Interviewer: The target is the Desmospora cell fate regulator YlbF.

Target sequence: MDPMTKARELADALRSSEEVQVWERAWRELAAETRLADDLLRYQEMRLQVETCRWRGEEPSAQLMQRWQTLKNRLERESSFRRFLEAEKGMARLTAQIQQILARAISPPMPSSRSRM

Starting binder: DIEEEFEEEIEEIAEAGGDNQLEKFKSLLRRIMRRGPKLSFAVRFTIAASNKFAPGNKALRKVFEDEVDKLLKKFKKVNRLARKVARKIRKLQ

Structure prediction before any mutation:
């Protein structure tokens, strides 16, 4: 059984899943509001900056965090943005479950207490 | 290469001009904006995988860092192109 063949089948199942379809529809409806386009693009960029900064072991600047929170608060006034955030949570839960399945299947050797660091 | 195709399409619409230029840019913006969230999600998914599979492993972490860097370059380009198209739409309205 070729894992790449099964991975492509999983991708097809994801594409047809309720979670991904709801997420794509919510984003499509939100992005169709052209007046919000700049704010949405900035929101996505800032969120990714914060997440990659933290992943690299750094603290995002206070200025970045404040600007991102201000933009998020402005966007949260739109019901279409709130619907997108809820759809994103649904997709995040599904994909986290998939990652757990994969992690269990291909787990590295269990670390001893000394190798935990 | 989708990002290059978007960039070429921007230039084609701008050079052609014509009666449907605004609608062509709006259609293009919708297509570009659908790409951005998928790339953003891919970055976040890869980061989550790195934390799960490579905690404290510097060499394995490097494999994930390289993948994240590739995805970030694509995301930044897609995001830049979307902003460029959005500005062209505003100038035409």

All structures and outcomes here come from computer prediction, and real binding may differ.

The first round is R90L. Binder Arg90, in helix 3, forms a salt bridge with target Asp38. Is this variant a worse binder?

Designer: No, it is predicted to be equivalent, so the starting design remains our template. Leu90 finds no lasting contact, but binder Arg83 switches from target Glu45 to Asp38, which may compensate.

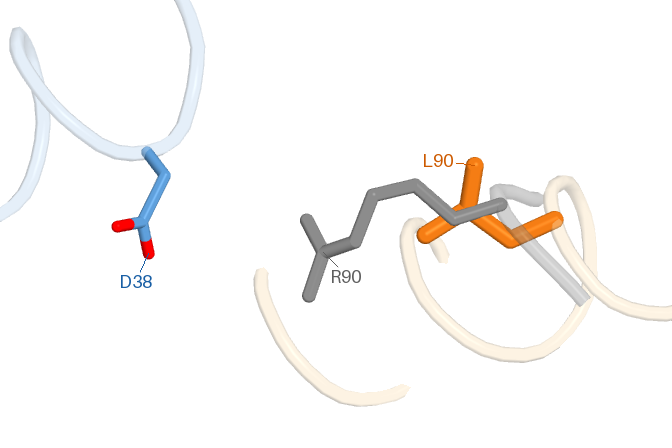
R90L near target Asp38, with the old side chain gray, the new one orange and target residues blue. These views use one predicted model apiece and draw its polar contacts as dashes; the text follows the consensus of the predictions, so the two can differ.

Interviewer: Next come F45T, K52F and N79I. In helix 2, Phe45 rests on target Thr95 and Gln99, and Lys52 on Ala103; in helix 3, Asn79 meets target Leu41. Do these edits favour binding?

Designer: They are predicted to disfavour it. Thr45 only grazes Gln99, losing a backbone hydrogen bond, while Phe52 adds target Gln100 and Ile79 shifts to Glu45. Losing the ring at 45 may matter, though the effects can't be separated.

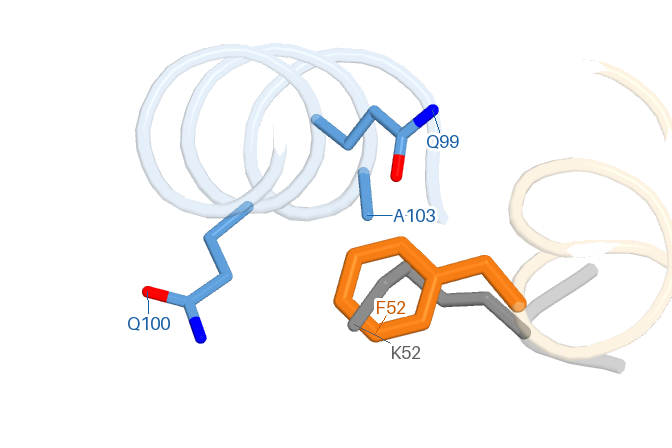
K52F beside target Gln99, Gln100 and Ala103.

Interviewer: Now I47Y, K52L and F53L, all in helix 2. Ile47 touches target Thr52 and Trp55, Lys52 touches Ala103, and Phe53 covers Leu102, Ala103 and Ile106. Tighter or looser?

Designer: Looser, the prediction says. Tyr47 hydrogen-bonds to Thr52, Leu52 keeps Ala103, and Leu53 holds only Ile106. Helix 3 also loses contacts with target Thr52, Trp55 and Arg56, perhaps because the bulky tyrosine crowds it.

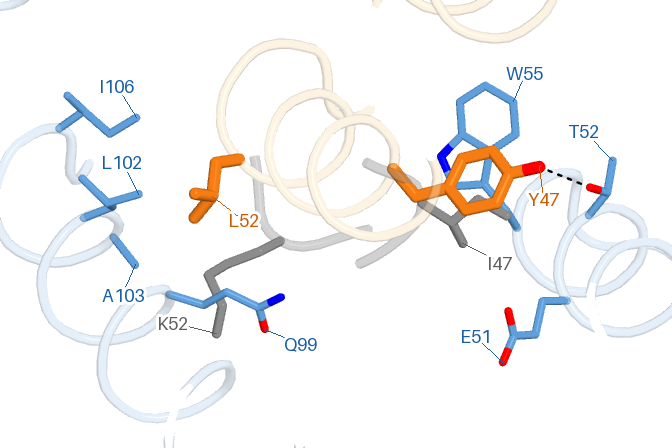
I47Y and K52L near target Thr52, Trp55 and Ala103.

Interviewer: Take M33I, K52R and F75L. Met33, in helix 2, lies among target Trp27, Ala31, Ala37, Leu40 and Leu41. Lys52 meets Ala103, and Phe75, in helix 3, spans Gln44, Glu45 and Leu48. Would these strengthen the grip?

Designer: No, they greatly weaken the predicted grip. Ile33 keeps just the alanines and Leu75 just Leu48, although Arg52 adds target Gln99 and Gln100. I suspect leucine can't replace the broad ring at 75, but that edit isn't isolated.

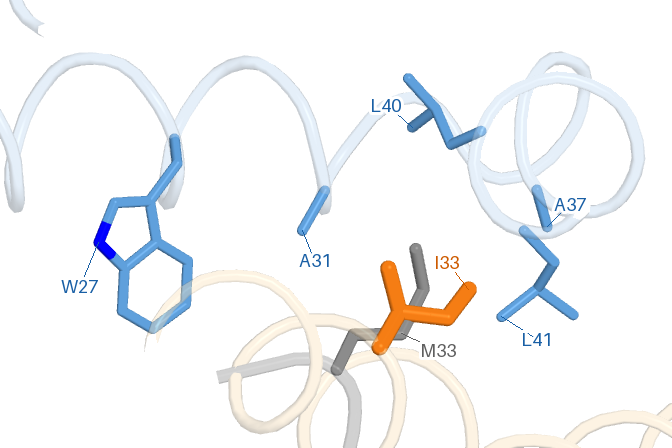
M33I among target Trp27, Ala31, Ala37, Leu40 and Leu41.

Interviewer: Lys38, in helix 2, leans on target Trp23 and pairs with Glu24. Weaker or stronger with K38R?

Designer: Neither, in the model. Arg38 keeps Trp23 but loses the salt bridge, suggesting that this charge pair contributes little.

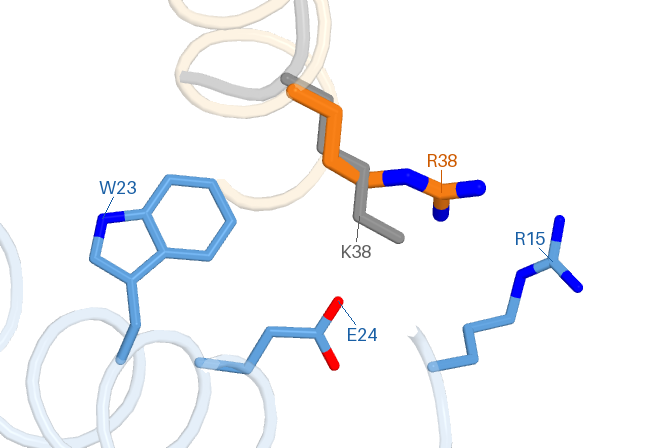
K38R near target Trp23 and Glu24.

Interviewer: Leu29, in helix 2, just brushes target Ala37. Is binding diminished with L29Y?

Designer: No, predicted binding is enhanced, and this becomes the template. Tyr29 lightly touches target Ala31 and Ala37, while binder Met33 settles against Trp27 and leaves Ala37 and Leu40. The larger ring may fill out this edge, but the contacts don't clearly explain the gain.

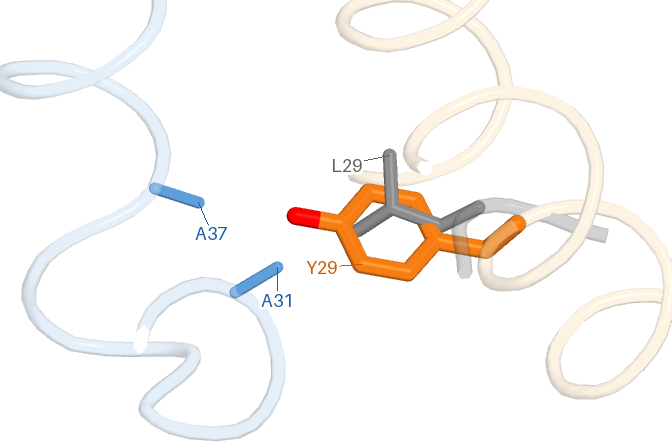
L29Y beside target Ala31 and Ala37.

Interviewer: Then N51D, F64L and V68F. Asn51 in helix 2 and Phe64 in helix 3 skim target Trp55, and Val68 sits against it. Does this variant bind worse than the template?

Designer: Yes, it is predicted to be far worse. Asp51 still skims Trp55, Leu64 loses touch, and Phe68 reaches target Thr52 as well, while binder Ile47 comes off Thr52. A ring at 68 possibly overfills this spot.

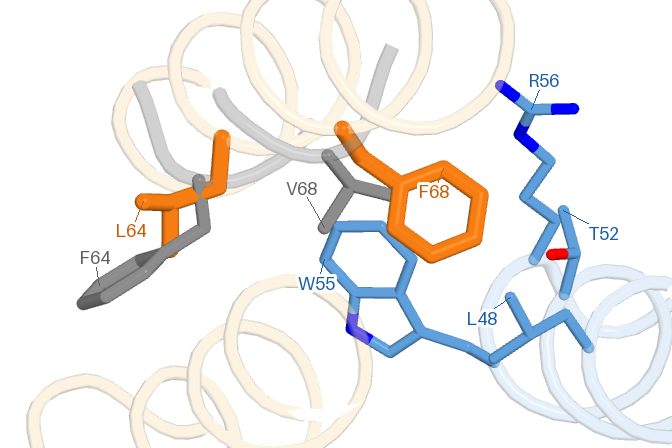
V68F and F64L around target Thr52 and Trp55.

Interviewer: Ile47 lies against target Thr52 and Trp55. Does I47M favour or disfavour binding?

Designer: It is expected to do neither. Met47 keeps both, adding target Glu51 and a backbone hydrogen bond with Trp55, but binder Ser50 loses its own bond to Trp55. A flexible chain seems to fit without net benefit.

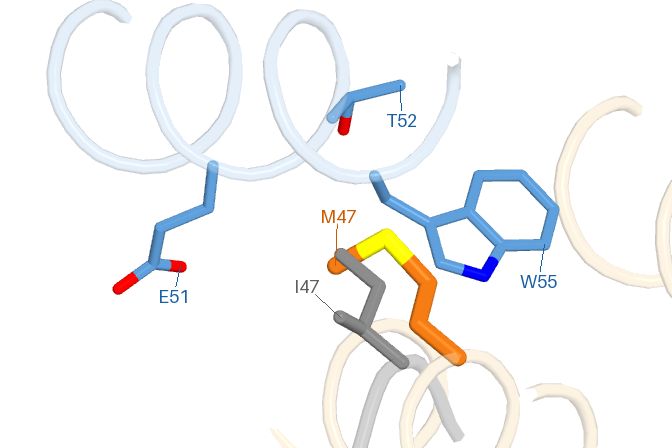
I47M with target Glu51, Thr52 and Trp55.

Interviewer: Consider S40P, A48P and R83L. In helix 2, Ser40 grazes target Gln44, Arg47 and Leu48, and Ala48 grazes Gln99. Arg83, in helix 3, rests on target Arg42. Is the result tighter or looser?

Designer: Much looser, by prediction. Pro40 meets Leu48, Pro48 meets Gln99, and Leu83 moves to target Asp38 and Leu41. Proline lacks the backbone hydrogen a helix needs, so strain in helix 2 plausibly outweighs the new packing.

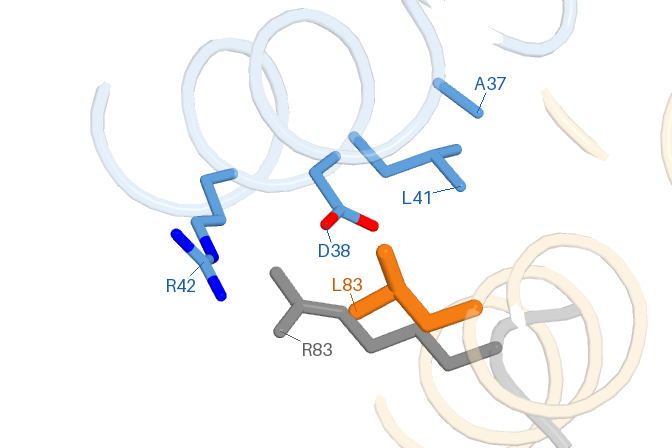
R83L near target Asp38, Leu41 and Arg42.

Interviewer: Would I47Q, putting a polar chain where isoleucine meets target Thr52 and Trp55, strengthen the grip?

Designer: No, modelled binding stays roughly where it was. Gln47 hydrogen-bonds to both, but binder Leu72 leaves Thr52 and Ser50 loses its bond to Trp55. The gains and losses may cancel.

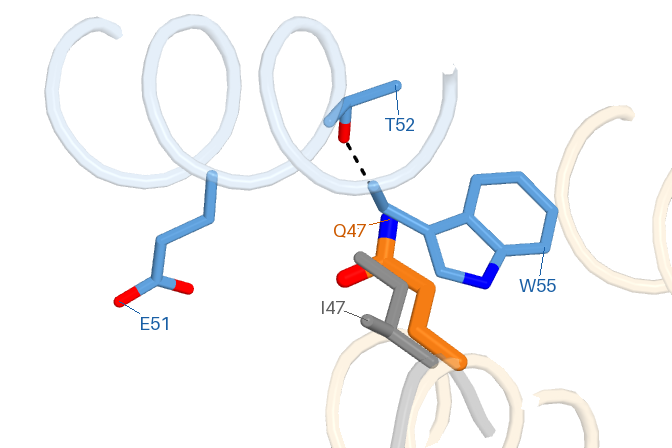
I47Q with target Glu51, Thr52 and Trp55.

Interviewer: Met33 now touches target Trp27, Ala31 and Leu41, with a backbone hydrogen bond to Trp27. Weaker or stronger with M33V?

Designer: Neither is predicted. Val33 touches only target Ala37, but binder Arg34 and Lys38 take over against Trp27. The long chain looks dispensable, which hints that the fourth round's large drop involved its other edits.

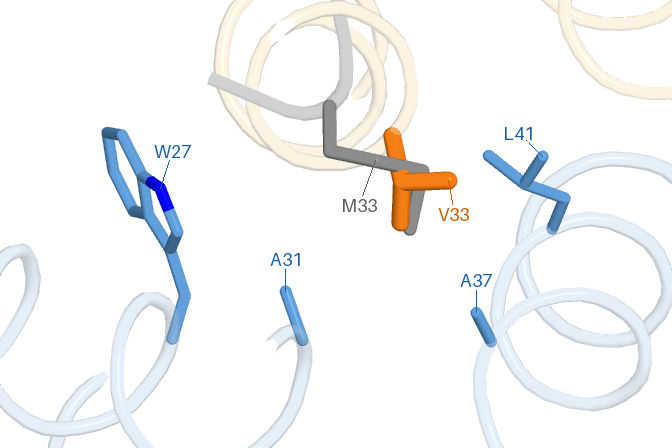
M33V among target Trp27, Ala31, Ala37 and Leu41.

Interviewer: Ala49, in helix 2, makes faint contact with target Gln99. Does A49I diminish binding?

Designer: No, computed binding is undiminished, though no better. Ile49 presses on Gln99, but binder Phe45 loses its backbone hydrogen bond there, apparently an even trade.

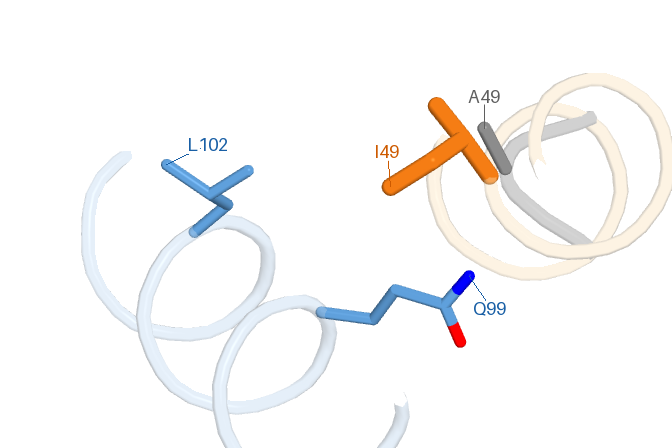
A49I near target Gln99 and Leu102.

Interviewer: Now V68L, L72S and R83I, along helix 3. Val68 touches target Trp55, Leu72 covers Leu48 and Thr52, and Arg83 meets Arg42. Is this a worse binder?

Designer: Yes, the model expects worse. Leu68 keeps Trp55 and Ile83 moves to target Leu41, but Ser72 hardly reaches Thr52, and binder Arg44 slips off Leu48. A small polar residue at 72 may leave a hydrophobic patch uncovered, though the other edits could contribute.

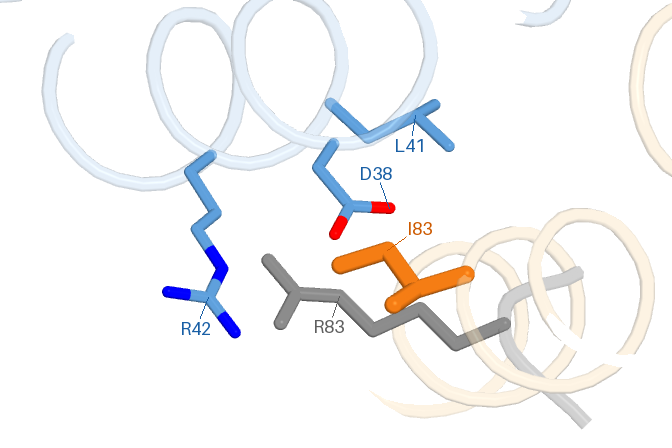
R83I near target Asp38, Leu41 and Arg42.

Interviewer: Asn79 sits on target Leu41 and hydrogen-bonds to its backbone. How does N79F bear on binding?

Designer: It disfavours predicted binding. Phe79 spreads over target Leu41, Arg42 and Glu45 but cannot make that bond. This partly charged surface seems to prefer a small polar partner, consistent with isoleucine here appearing in the weaker second round.

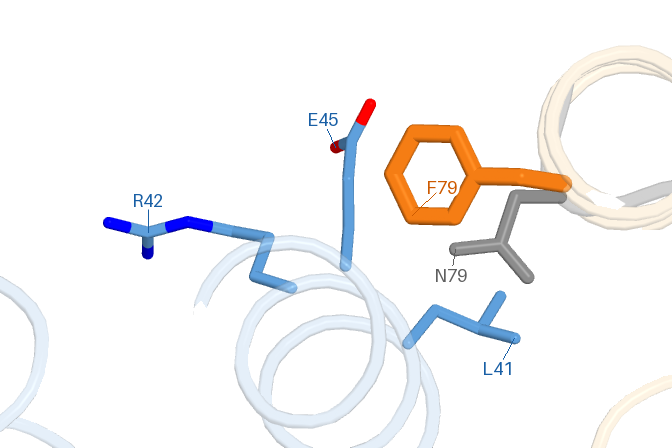
N79F against target Leu41, Arg42 and Glu45.

Interviewer: Next are R34D, N51D and A86L. In helix 2, Arg34 brushes target Trp27 and Asn51 brushes Trp55. Ala86, in helix 3, has no stable contact. Tighter or looser?

Designer: Tighter in the prediction, so all three join Tyr29 in the template. Asp34 lies lightly by target Trp27 and Arg28, Asp51 still brushes Trp55, and Leu86 just reaches Ala37 and Asp38. Binder Arg90 regains its salt bridge with Asp38. An acid may suit Arg28 better than another arginine does, but no edit can be credited alone.

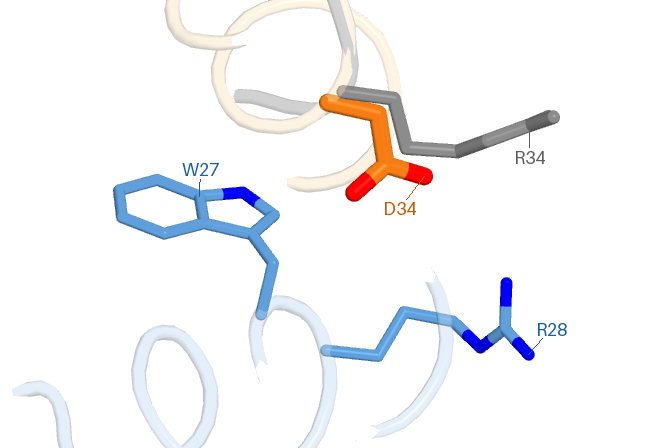
R34D beside target Trp27 and Arg28.

Interviewer: Phe45 rests on target Thr95 and Gln99, with a backbone hydrogen bond to Gln99. Would F45Y tighten the hold?

Designer: No, predicted binding is about the same. Tyr45 keeps those contacts, so the ring probably does the work and the hydroxyl adds little.

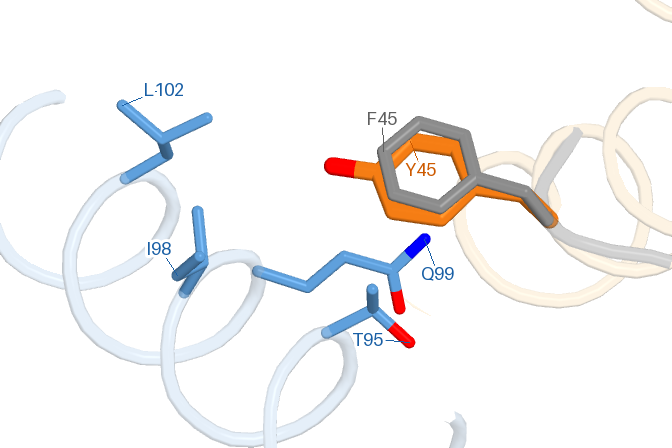
F45Y near target Thr95, Gln99 and Leu102.

Interviewer: On this template, Ile47 still touches target Thr52 and Trp55. Weaker or stronger with I47Q?

Designer: Again the model says neither. Gln47 hydrogen-bonds to both, and binder Leu72 again leaves Thr52, seemingly swapping packing for polar contacts of similar worth.

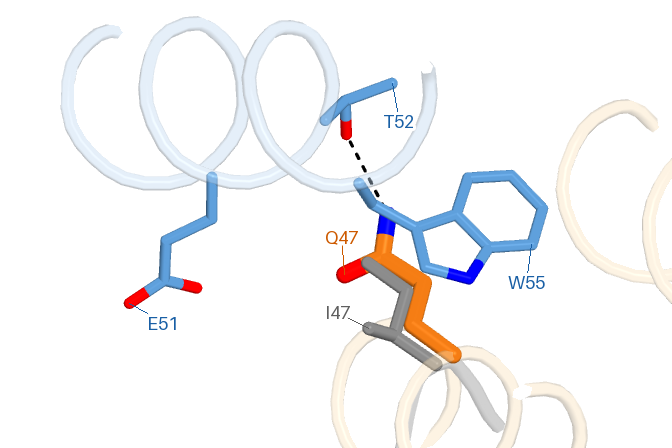
I47Q beside target Glu51, Thr52 and Trp55.

Interviewer: Combine I47Q with S50A and F53L. Ile47 touches target Thr52 and Trp55, Ser50 in the same helix touches Trp55, and Phe53 covers Leu102, Ala103 and Ile106. Is binding diminished?

Designer: No, it is predicted to hold level, and the template stays. Gln47 makes its hydrogen bonds, Ala50 keeps Trp55, and Leu53 retains phenylalanine's partners. Binder Asp51 gains a bond to Trp55, while Leu72 leaves target Leu48 and Thr52. Leucine can apparently serve at 53, so it is unlikely to explain the third round by itself.

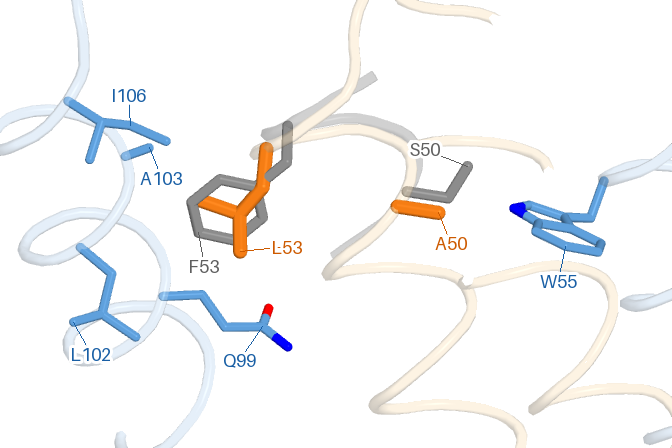
F53L and S50A near target Trp55, Leu102, Ala103 and Ile106.

Interviewer: Which design is best overall?

Designer: The one carrying L29Y, R34D, N51D and A86L. It is predicted to bind far better than the start, with a confidently modelled interface.

Final binder: DIEEEFEEEIEEIAEAGGDNQLEKFKSLYRRIMDRGPKLSFAVRFTIAASDKFAPGNKALRKVFEDEVDKLLKKFKKVNRLARKVLRKIRKLQ

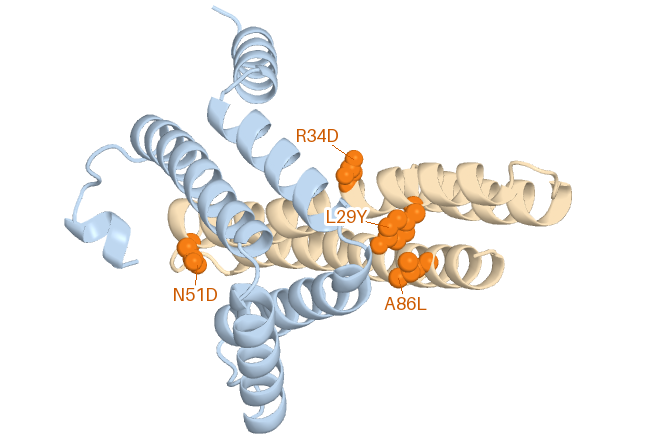
The final complex, with the target pale blue, the binder pale orange and side chains that differ from the start as orange spheres.

Interviewer: What does this target want from a binder?

Designer: The predictions favour hydrophobic cover from helices 2 and 3. Binder Phe41 and an aromatic at 45 cover target Met91, Thr95 and Gln99, while phenylalanine or leucine at 53 covers Leu102, Ala103 and Ile106. Binder Val43, Leu72 and Phe75 surround target Leu48. Target Trp55 is met by binder Arg61, Glu65, Val68 and position 47, which accepts isoleucine, methionine or glutamine. Binder Arg44 pairs with target Glu51 and Glu88, and Asn79 bonds to the backbone of target Leu41.

The predicted gains come at the margins, from tyrosine at binder position 29 and, as a group, aspartates at 34 and 51 with leucine at 86. The salt bridges of binder Lys38 and Arg90 each look expendable.

The predictions argue against phenylalanine at binder position 79. Less certainly, since the edits came in groups, they argue against prolines in helix 2, large rings at 47 or 68, and smaller side chains at 45, 72 or 75.